# Antibody substitutions against a Streptomyces DUF7683 protein

The surface this antibody Fv covers combines aromatic side chains on and beside the target's strands with loops rich in acidic residues. The target is a DUF7683 domain-containing protein from Streptomyces, possibly just one domain of it. All structures and binding effects here, however believable, are computed rather than measured.

Target: MMMVNRKIYAFSKEDESFVNEIQVPEVSPQVLADVLQVNVENVDYVHDIGPAQALFLERLTGQSLDLTRFDYQLTTLGDDDPEAG

Starting antibody: VH: EVQLQESGPSLVKPSQTLSLTCSVTGDNVWSFRLSWIRKFPGNKLEYMGYIYYEDRTYYHPSLKSRISITRDTSKNQHYLQLSSVTTEDTATYYCANLQQGYWGEGTLVTVSA VL: DIVLTQSPATLSVTPGDSVSLSCRASQSVTDFLHWYQQKSHESPRLLIKYASHSVSGIPSRFSGSGSGTDFTLSINSVETEDFGMYFCQQYVPGTRTFGGGTKLEIK

Co-folded model of the target and the binder:
């Protein structure tokens, strides 16, 4: 049951290329907003991932996030959202 | 509600250093990635650089020798310095948090003798 | 550096028309291309992220398509509030650039 589609995109710091994507399990928008330190209405923007966010997201996804080698972006792709255009 | 406000002189002479401050109010600022962007006459935008966690910076290659972006988290302020300015640096300067889609109102800086 | 070339530079339309704005990248950015709108005396606002994905609060008449090097922003039935500047931006780590912009103006 996928109510919201969230992904982490990984980019190599060495050559800036896209490396892979990580599916993010469903999590409440407010919990994610608190971790991102943004208002809940901005959760679906493009978010760069810092160390504090990575710690939470590693636990949530079960995937390692190596910030020394990669840059990561989190976003919500709202195709399952009733208000998505 | 996060708000961003640019401040600094509106007129700078050639060869001087342009110094701008971005004041941030609202939610927690430590997680912000702050970008500086300028809009030239003719409506062209240039992404100048950013500062993010652990005070790491990225600078556009064309500005790398002249630009410095720093911050003071205790004051919720971010700073842009651009040295050795010329009239070609005349632009409206914005600070922005692209992660949340917040932009300052922008401040026009004119470089003129 | 990745260069983003937007065309046309100016697009004159009547409210109610449907239009398409082009952005071409000098090398592939895959889907990591975003669209911004900037109205006169306002800050830029994000319209479309990752080439084709909507942003909360943006009218559904805005849509994006494309991948790789060729991208399109479409506005279905332009409204008077839509006139202004439109920029594409690639947001790949390490470099971030804006296109030169397309001005959407009333005919």
């Amino acid at each position: 049951m996928m109510m919201v589609n969230r992904k982490i995109y990984a980019f190599s710091k060495e050559d800036e290329s896209f490396v892979n994507e990580i599916q993010v399990p469903e999590v409440s928008p407010q919990v994610l907003a608190d971790v991102l330190q943004v208002n809940v209405e901005n959760v679906d923007y493009v978010h760069d991932i810092g160390p504090a966010q990575a710690l939470f997201l590693e636990r949530l996804t079960g995937q390692s996030l190596d910030l020394t080698r990669f840059d990561y972006q989190l976003t919500t792709l709202g195709d399952d959202d009733p208000e998505a255009g | 509600e996060v708000q961003l406000q640019e401040s600094g002189p509106s007129l700078v002479k050639p060869s001087q250093t342009l110094s701008l401050t971005c004041s941030v109010t609202g939610d927690n600022v430590w997680s912000f990635r702050l970008s500086w962007i300028r809009k030239f006459p003719g409506n062209k935008l240039e992404y100048m650089g950013y500062i993010y966690y652990e005070d790491r910076t990225y600078y556009h290659p064309s500005l790398k020798s002249r630009i410095s972006i720093t911050r003071d988290t205790s004051k919720n302020q971010h700073y842009l310095q651009l040295s050795s300015v010329t009239t070609e640096d005349t632009a409206t300067y914005y600070c922005a948090n692209l992660q949340q889609g917040y932009w300052g109102e922008g401040t026009l800086v004119t470089v003129s003798a | 550096d990745i260069v983003l070339t937007q065309s046309p530079a100016t697009l004159s339309v009547t409210p109610g028309d449907s239009v398409s704005l082009s952005c071409r990248a000098s090398q592939s950015v895959t889907d990591f291309l975003h669209w911004y709108q900037q109205k006169s005396h306002e800050s830029p606002r994000l319209l479309i992220k990752y080439a084709s994905h909507s942003v909360s609060g943006i009218p559904s008449r805005f849509s994006g398509s494309g991948s790789g090097t060729d991208f399109t922003l479409s506005i279905n039935s332009v409204e008077t509030e839509d006139f202004g500047m439109y920029f594409c931006q690639q947001y790949v780590p390490g470099t971030r650039t804006f296109g030169g912009g397309t001005k959407l103006e009333i005919k």

Numbering is sequential along each chain. Antibody residues are marked heavy or light, and all others belong to the target. Each mutant is built on and compared with the reference, the best design so far.

## 1. Heavy Arg56 to Ser, light Tyr91 to His

Heavy Arg56 (CDR-H2) sits near the similarly charged Lys13, while light Tyr91 (CDR-L3) touches Val46 and Gln73. What does replacing both do?

Prediction: The mutant ranks about level, so the reference stands. The serine makes no lasting contact, and the histidine hydrogen-bonds to Gln73. Relief of repulsion may offset lost packing and a lost salt bridge between light Arg96 and Asp48.

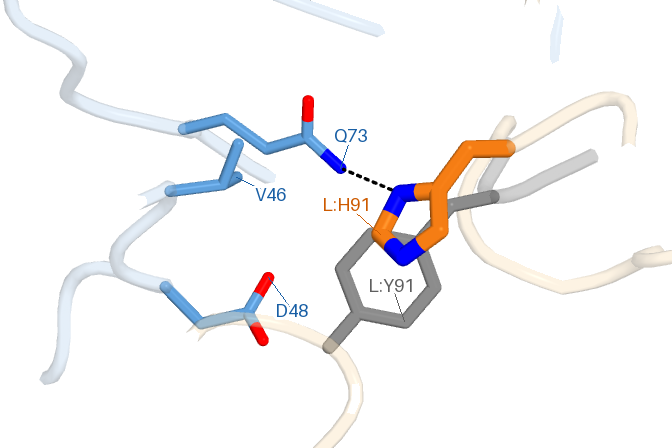
Light Tyr91 to His, with the old side chain gray, the new one orange, and target Val46, Asp48 and Gln73 blue. These views use one predicted model apiece and draw its polar contacts as dashes; only those that persist from model to model count as bonds in the text.

## 2. Heavy Tyr58 to Arg

Heavy Tyr58 (CDR-H2) has no consistent partner on the target. Does arginine help?

Prediction: The mutant ranks better and becomes the reference. The antibody repositions, and the arginine forms a salt bridge with Glu16 and a hydrogen bond to the Lys13 backbone. A long, positive side chain probably suits this acidic loop.

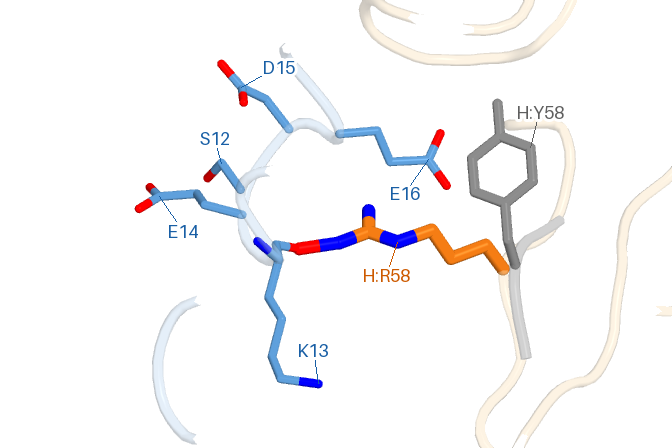
Heavy Tyr58 to Arg near Lys13 and Glu16, with the old binder laid onto the new pose.

## 3. Heavy Tyr53 to Leu, heavy Gln99 to His

Heavy Tyr53 (CDR-H2) hydrogen-bonds to Lys13, and heavy Gln99 (CDR-H3) rests against Val46. How does this pair fare?

Prediction: It is a predicted loss, and neither is kept. Leucine touches Asp48 and Ile49 but cannot make the tyrosine's hydrogen bond. Histidine still meets Val46, though neighboring heavy Gln100 lets go of it. Either loss could matter.

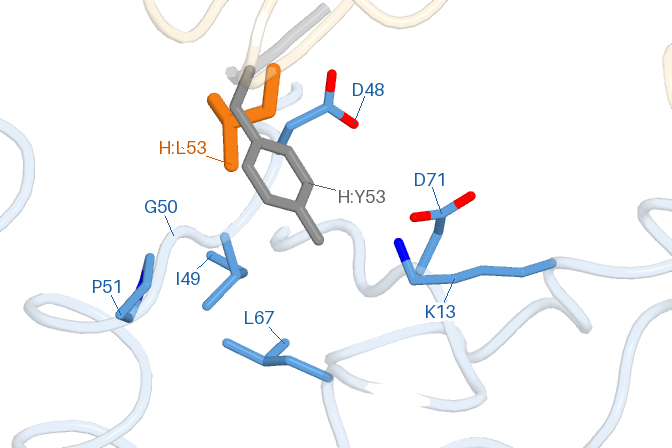
Heavy Tyr53 to Leu among Lys13, Asp48 and Ile49.

## 4. Heavy Tyr52 to Arg, heavy Tyr102 to Asn

Heavy Tyr52 (CDR-H2) touches Asp48 and hydrogen-bonds to Asp71, while heavy Tyr102 (CDR-H3) lies against Tyr45. What follows when both rings go?

Prediction: A large predicted gain makes this the reference. The arginine bridges both aspartates despite nearby Lys13, heavy Arg56 also pairs with Asp71, and the asparagine keeps the Tyr45 contact. Charge pairing is the likely reason, although neither substitution is tested alone.

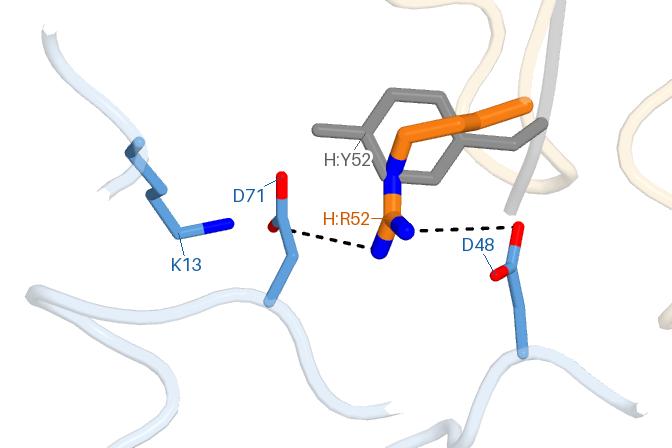
Heavy Tyr52 to Arg with Lys13, Asp48 and Asp71.

## 5. Heavy Gln99 to Thr, light Phe32 to Met, light Tyr91 to Trp

Heavy Gln99 touches Val46, and light Phe32 (CDR-L1) meets Tyr9, Phe11 and Phe18. Light Tyr91 now touches Phe11 and hydrogen-bonds to Gln73. How do the replacements compare?

Prediction: They rank worse and are dropped. Threonine retains Val46, but methionine misses Tyr9, and tryptophan touches Gln73 without bonding to it. A poorer fit around the aromatic patch may contribute.

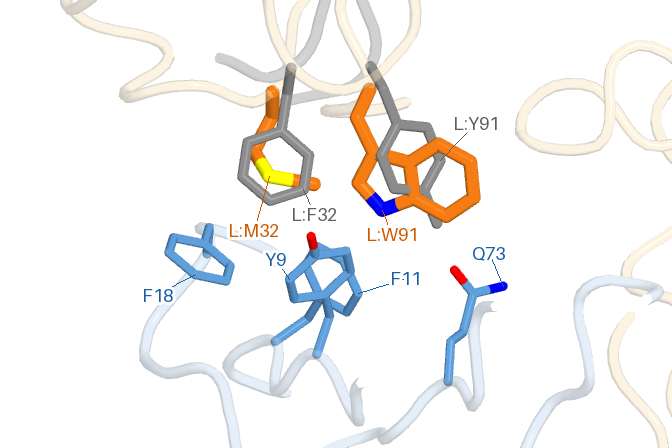
Light Phe32 to Met and light Tyr91 to Trp beside Tyr9, Phe11, Phe18 and Gln73.

## 6. Heavy Asp27 to Tyr

Heavy Asp27 (CDR-H1) touches Val38 and hydrogen-bonds to Asn39 and Asn42. Does a ring suit this spot?

Prediction: The substitution is predicted to destabilize the complex and is discarded. Tyrosine leans on Asn42 and Tyr45, which apparently does not make up for the compact carboxylate's hydrogen bonds.

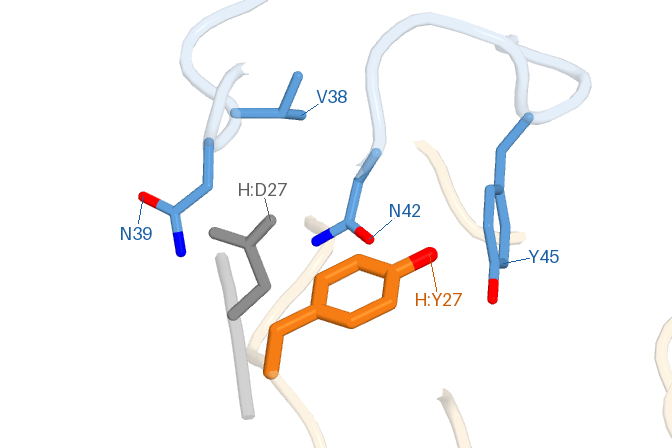
Heavy Asp27 to Tyr near Val38, Asn39, Asn42 and Tyr45.

## 7. Heavy Asp27 to Tyr, light Ser54 to Met, light Arg96 to His

Heavy Asp27 holds the two asparagines, light Ser54 (CDR-L2) grazes Gly78 and Asp79, and light Arg96 (CDR-L3) now pairs with Glu16. What happens when all three change?

Prediction: The mutant ranks far worse and is set aside. Tyrosine reaches Tyr45 and His47, and methionine meets Asp79, but histidine leaves Glu16. The broken salt bridge plausibly adds to the cost of the tyrosine.

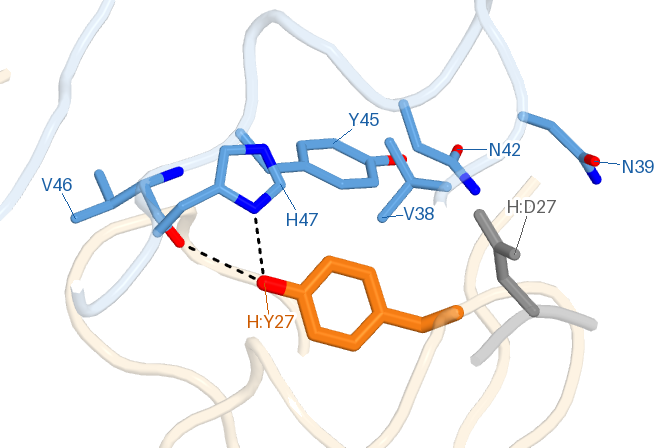
Heavy Asp27 to Tyr with Asn39, Asn42, Tyr45 and His47.

## 8. Light Asp31 to Glu

Light Asp31 (CDR-L1) makes no regular target contact. Does a longer acid matter?

Prediction: The ranking is essentially unchanged, and the aspartate stays. Glutamate approaches the similarly charged Glu21, but any repulsion seems too weak to count.

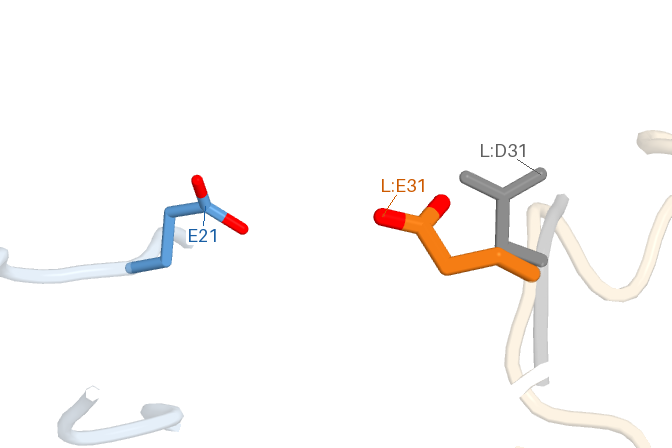
Light Asp31 to Glu near Glu21.

## 9. Heavy Trp30 to Thr, light Phe32 to Leu, light Tyr91 to Ser

Heavy Trp30 (CDR-H1) touches Gly50 and Gln53 and bonds to the Leu36 backbone. Light Phe32 covers the aromatic patch, and light Tyr91 meets Phe11 and Gln73. What do smaller side chains do?

Prediction: They bring a predicted loss and are not retained. Leucine preserves the aromatic contacts, whereas threonine and serine no longer reach the target, making those two the likelier causes.

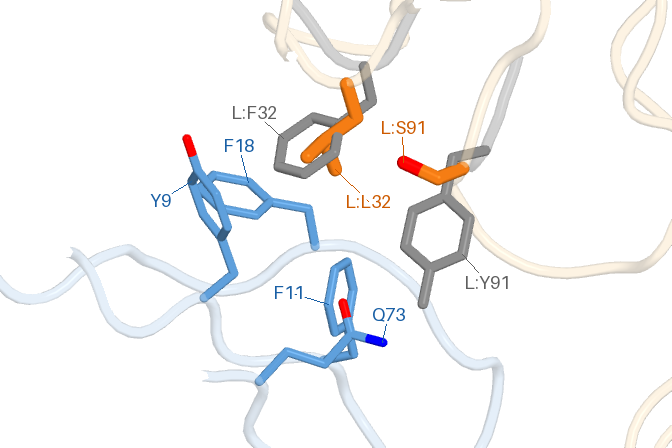
Light Phe32 to Leu and light Tyr91 to Ser with Tyr9, Phe11, Phe18 and Gln73.

## 10. Heavy Gln99 to Asn, heavy Gln100 to Phe

Both CDR-H3 glutamines touch Val46, and heavy Gln100 also meets Tyr45 and bonds to the Val46 backbone. Where does this mutant rank?

Prediction: It ranks worse, leaving the reference in place. Asparagine adds a hydrogen bond to Asp48, and phenylalanine contacts Asn42, Tyr45 and His47. The ring cannot supply the bond to Val46, which may outweigh these additions.

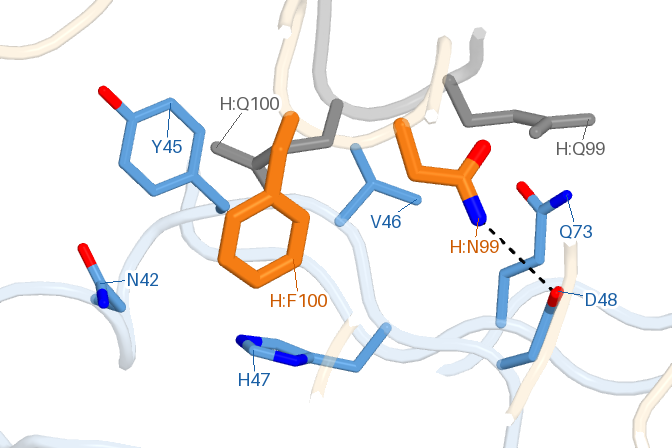
Heavy Gln99 to Asn and heavy Gln100 to Phe near Tyr45, Val46, His47 and Asp48, with the old binder laid onto the new pose.

## 11. Heavy Arg52 to His, heavy Asn97 to Lys, light Tyr50 to Lys

Heavy Arg52 bridges Asp48 and Asp71, heavy Asn97 (CDR-H3) brushes Val46, and light Tyr50 (CDR-L2) touches Tyr9 and Leu77. What does redistributing positive charge do?

Prediction: The predicted loss is large, and nothing carries forward. Neither new heavy residue engages the target, and light Lys50 keeps only Tyr9. Histidine, shorter and mostly neutral, probably cannot stand in for arginine between the aspartates.

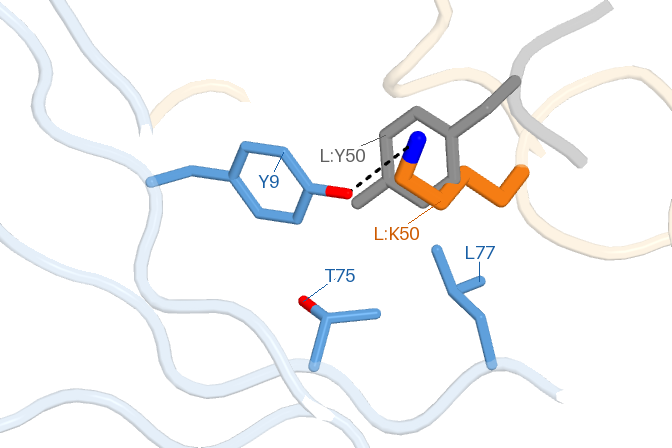
Light Tyr50 to Lys with Tyr9, Thr75 and Leu77.

## 12. Heavy Arg33 to Asn, light Tyr50 to Val, light Arg96 to Lys

Heavy Arg33 (CDR-H1) pairs with Asp48, light Tyr50 spans Tyr9 and Leu77, and light Arg96 pairs with Glu16. How do shorter residues perform?

Prediction: They rank far worse and are rejected. The antibody sits differently: asparagine hydrogen-bonds to Asp48, valine retains only Leu77, and lysine misses Glu16 despite its charge. The vanished salt bridges likely contribute.

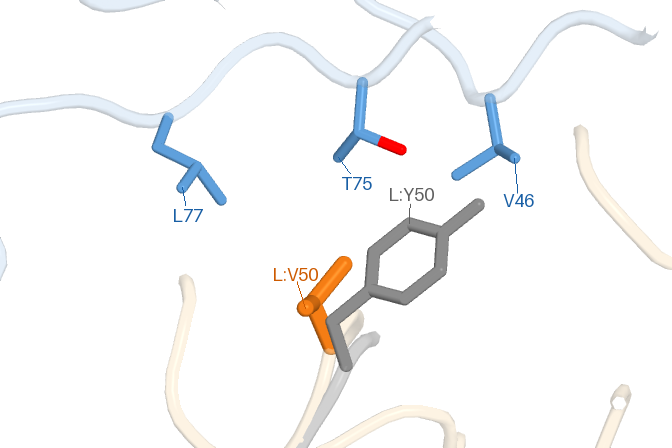
Light Tyr50 to Val near Val46, Thr75 and Leu77, with the old binder laid onto the new pose.

## 13. Heavy Phe32 to Ser, light Tyr91 to Met

Heavy Phe32 (CDR-H1) lies against Tyr45, while light Tyr91 contacts Phe11 and Gln73. What is the effect of exchanging these rings?

Prediction: The pair is predicted to destabilize the complex, so both rings remain. Serine bonds to the Val46 backbone, and methionine finds no stable partner. One new hydrogen bond seems insufficient to replace the aromatic packing.

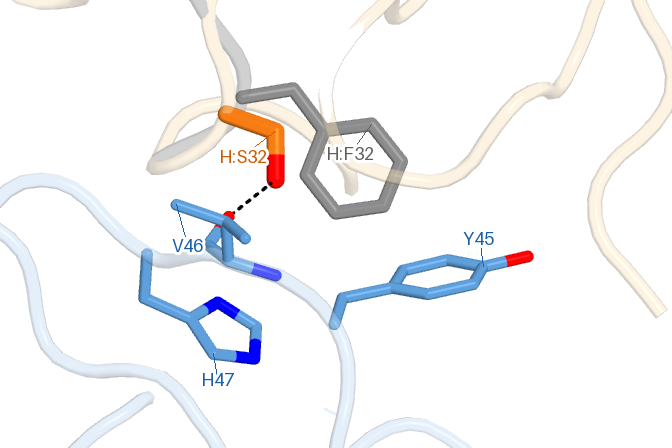
Heavy Phe32 to Ser beside Tyr45, Val46 and His47.

## 14. Heavy Ser31 to Asn, light Tyr50 to Pro, light Tyr91 to Phe

Heavy Ser31 (CDR-H1) bonds to His47 and, backbone to backbone, to Asp48. Light Tyr50 touches Tyr9 and Leu77, and light Tyr91 meets Phe11 and Gln73. What does this combination yield?

Prediction: It yields a large predicted loss and is abandoned. In an altered orientation, asparagine merely skims Gln37, while proline and phenylalanine both touch Val46. Losing the anchors at His47, Asp48 and the strands may explain the drop.

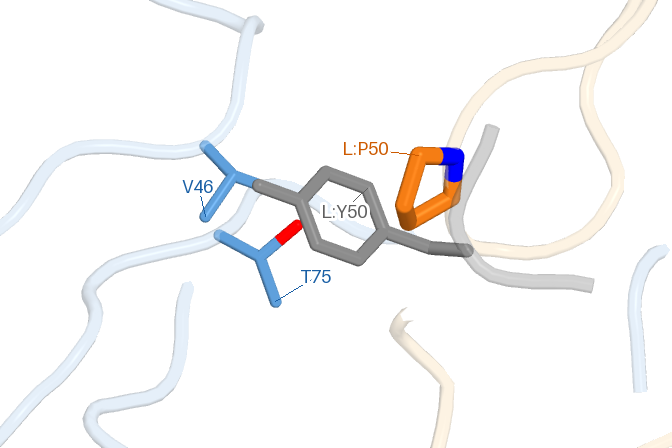
Light Tyr50 to Pro near Val46 and Thr75, with the old binder laid onto the new pose.

## 15. Heavy Asp27 to Asn, heavy Tyr53 to Ile

Heavy Asp27 bonds to Asn39 and Asn42, and heavy Tyr53 now covers Asp48, Gly50 and Pro51. How does an amide paired with a branched side chain fare?

Prediction: The mutant ranks far worse, and the reference holds. Asparagine keeps Val38 and Asn42 but loses Asn39, while isoleucine touches only Asp48. Both thinned contacts may contribute.

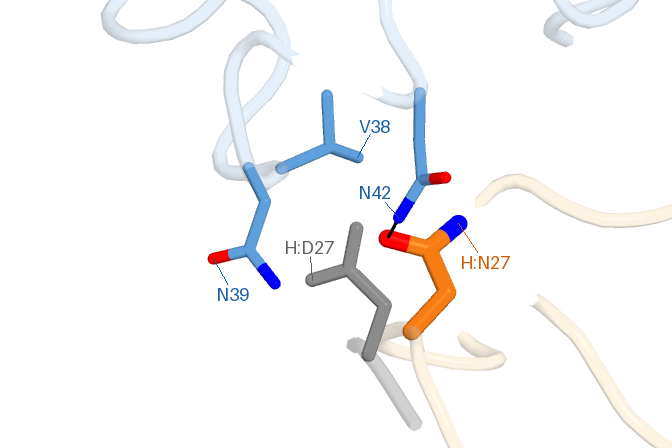
Heavy Asp27 to Asn with Val38, Asn39 and Asn42.

## 16. Heavy Asn28 to Ser, light Phe32 to Leu, light Val92 to Ala

Heavy Asn28 (CDR-H1) grazes Gln37 and Val38, light Phe32 covers the aromatic patch, and light Val92 (CDR-L3) touches Phe11, Ser17 and Phe18. What does trimming all three do?

Prediction: The mutant is predicted to stabilize the complex and becomes the reference. Serine brushes Asn42, leucine preserves the aromatic contacts, and alanine bonds with Phe18, backbone to backbone. Heavy Val29 gains Asn42 and Tyr45, while heavy Asp27 releases Val38 and Asn39. Reduced bulk may let the loops settle, but no single substitution can be credited.

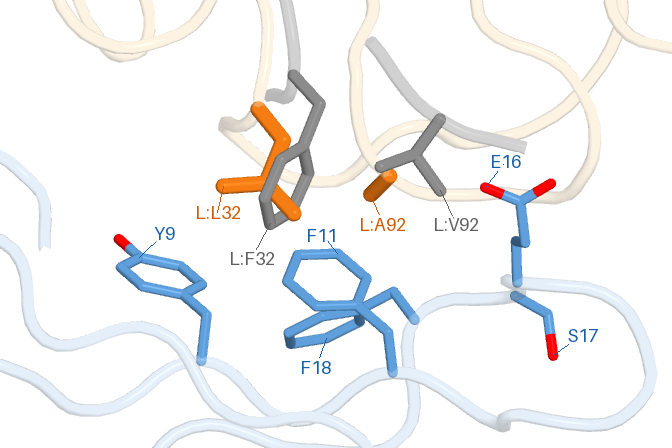
Light Phe32 to Leu and light Val92 to Ala with Tyr9, Phe11, Ser17 and Phe18.

## What this target wants from a binder

Mutant 16 is the best overall, ranking far better than the start with a confidently predicted interface. It carries heavy Ser28, Arg52, Arg58 and Asn102, and light Leu32 and Ala92.

Final antibody: VH: EVQLQESGPSLVKPSQTLSLTCSVTGDSVWSFRLSWIRKFPGNKLEYMGYIRYEDRTRYHPSLKSRISITRDTSKNQHYLQLSSVTTEDTATYYCANLQQGNWGEGTLVTVSA VL: DIVLTQSPATLSVTPGDSVSLSCRASQSVTDLLHWYQQKSHESPRLLIKYASHSVSGIPSRFSGSGSGTDFTLSINSVETEDFGMYFCQQYAPGTRTFGGGTKLEIK

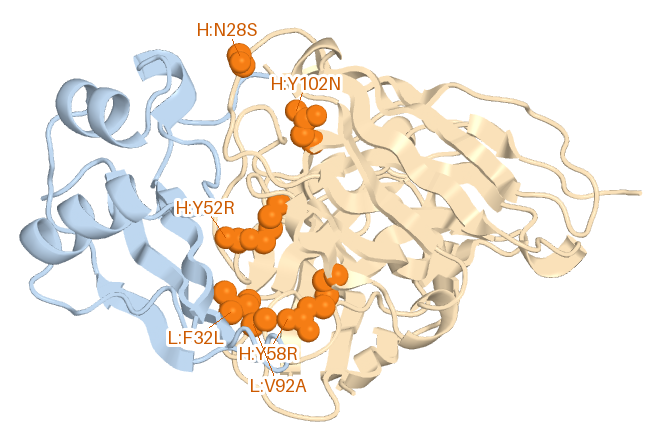
The final complex, with the target pale blue, the binder pale orange, and side chains that differ from the start as orange spheres.

The predictions favor arginines facing the target's acids: heavy Arg33 and Arg52 at Asp48, heavy Arg52 and Arg56 at Asp71, and heavy Arg58 and light Arg96 at Glu16. They also favor hydrophobic cover for Tyr9, Phe11, Phe18 and Leu77, with leucine sufficient at light 32 and tyrosines retained at light 50 and 91.

Along the stretch from Leu36 to Gln53, the preferred design combines rings at heavy Trp30, Phe32 and Tyr53 with hydrogen bonds from heavy Asp27, Ser31 and Gln100.

The predictions argue against tyrosine at heavy 27. With less certainty, because those substitutions come in groups, they also disfavor shortening salt-bridging arginines, shrinking rings until they lose their partners, and trading hydrogen bonds for bulk.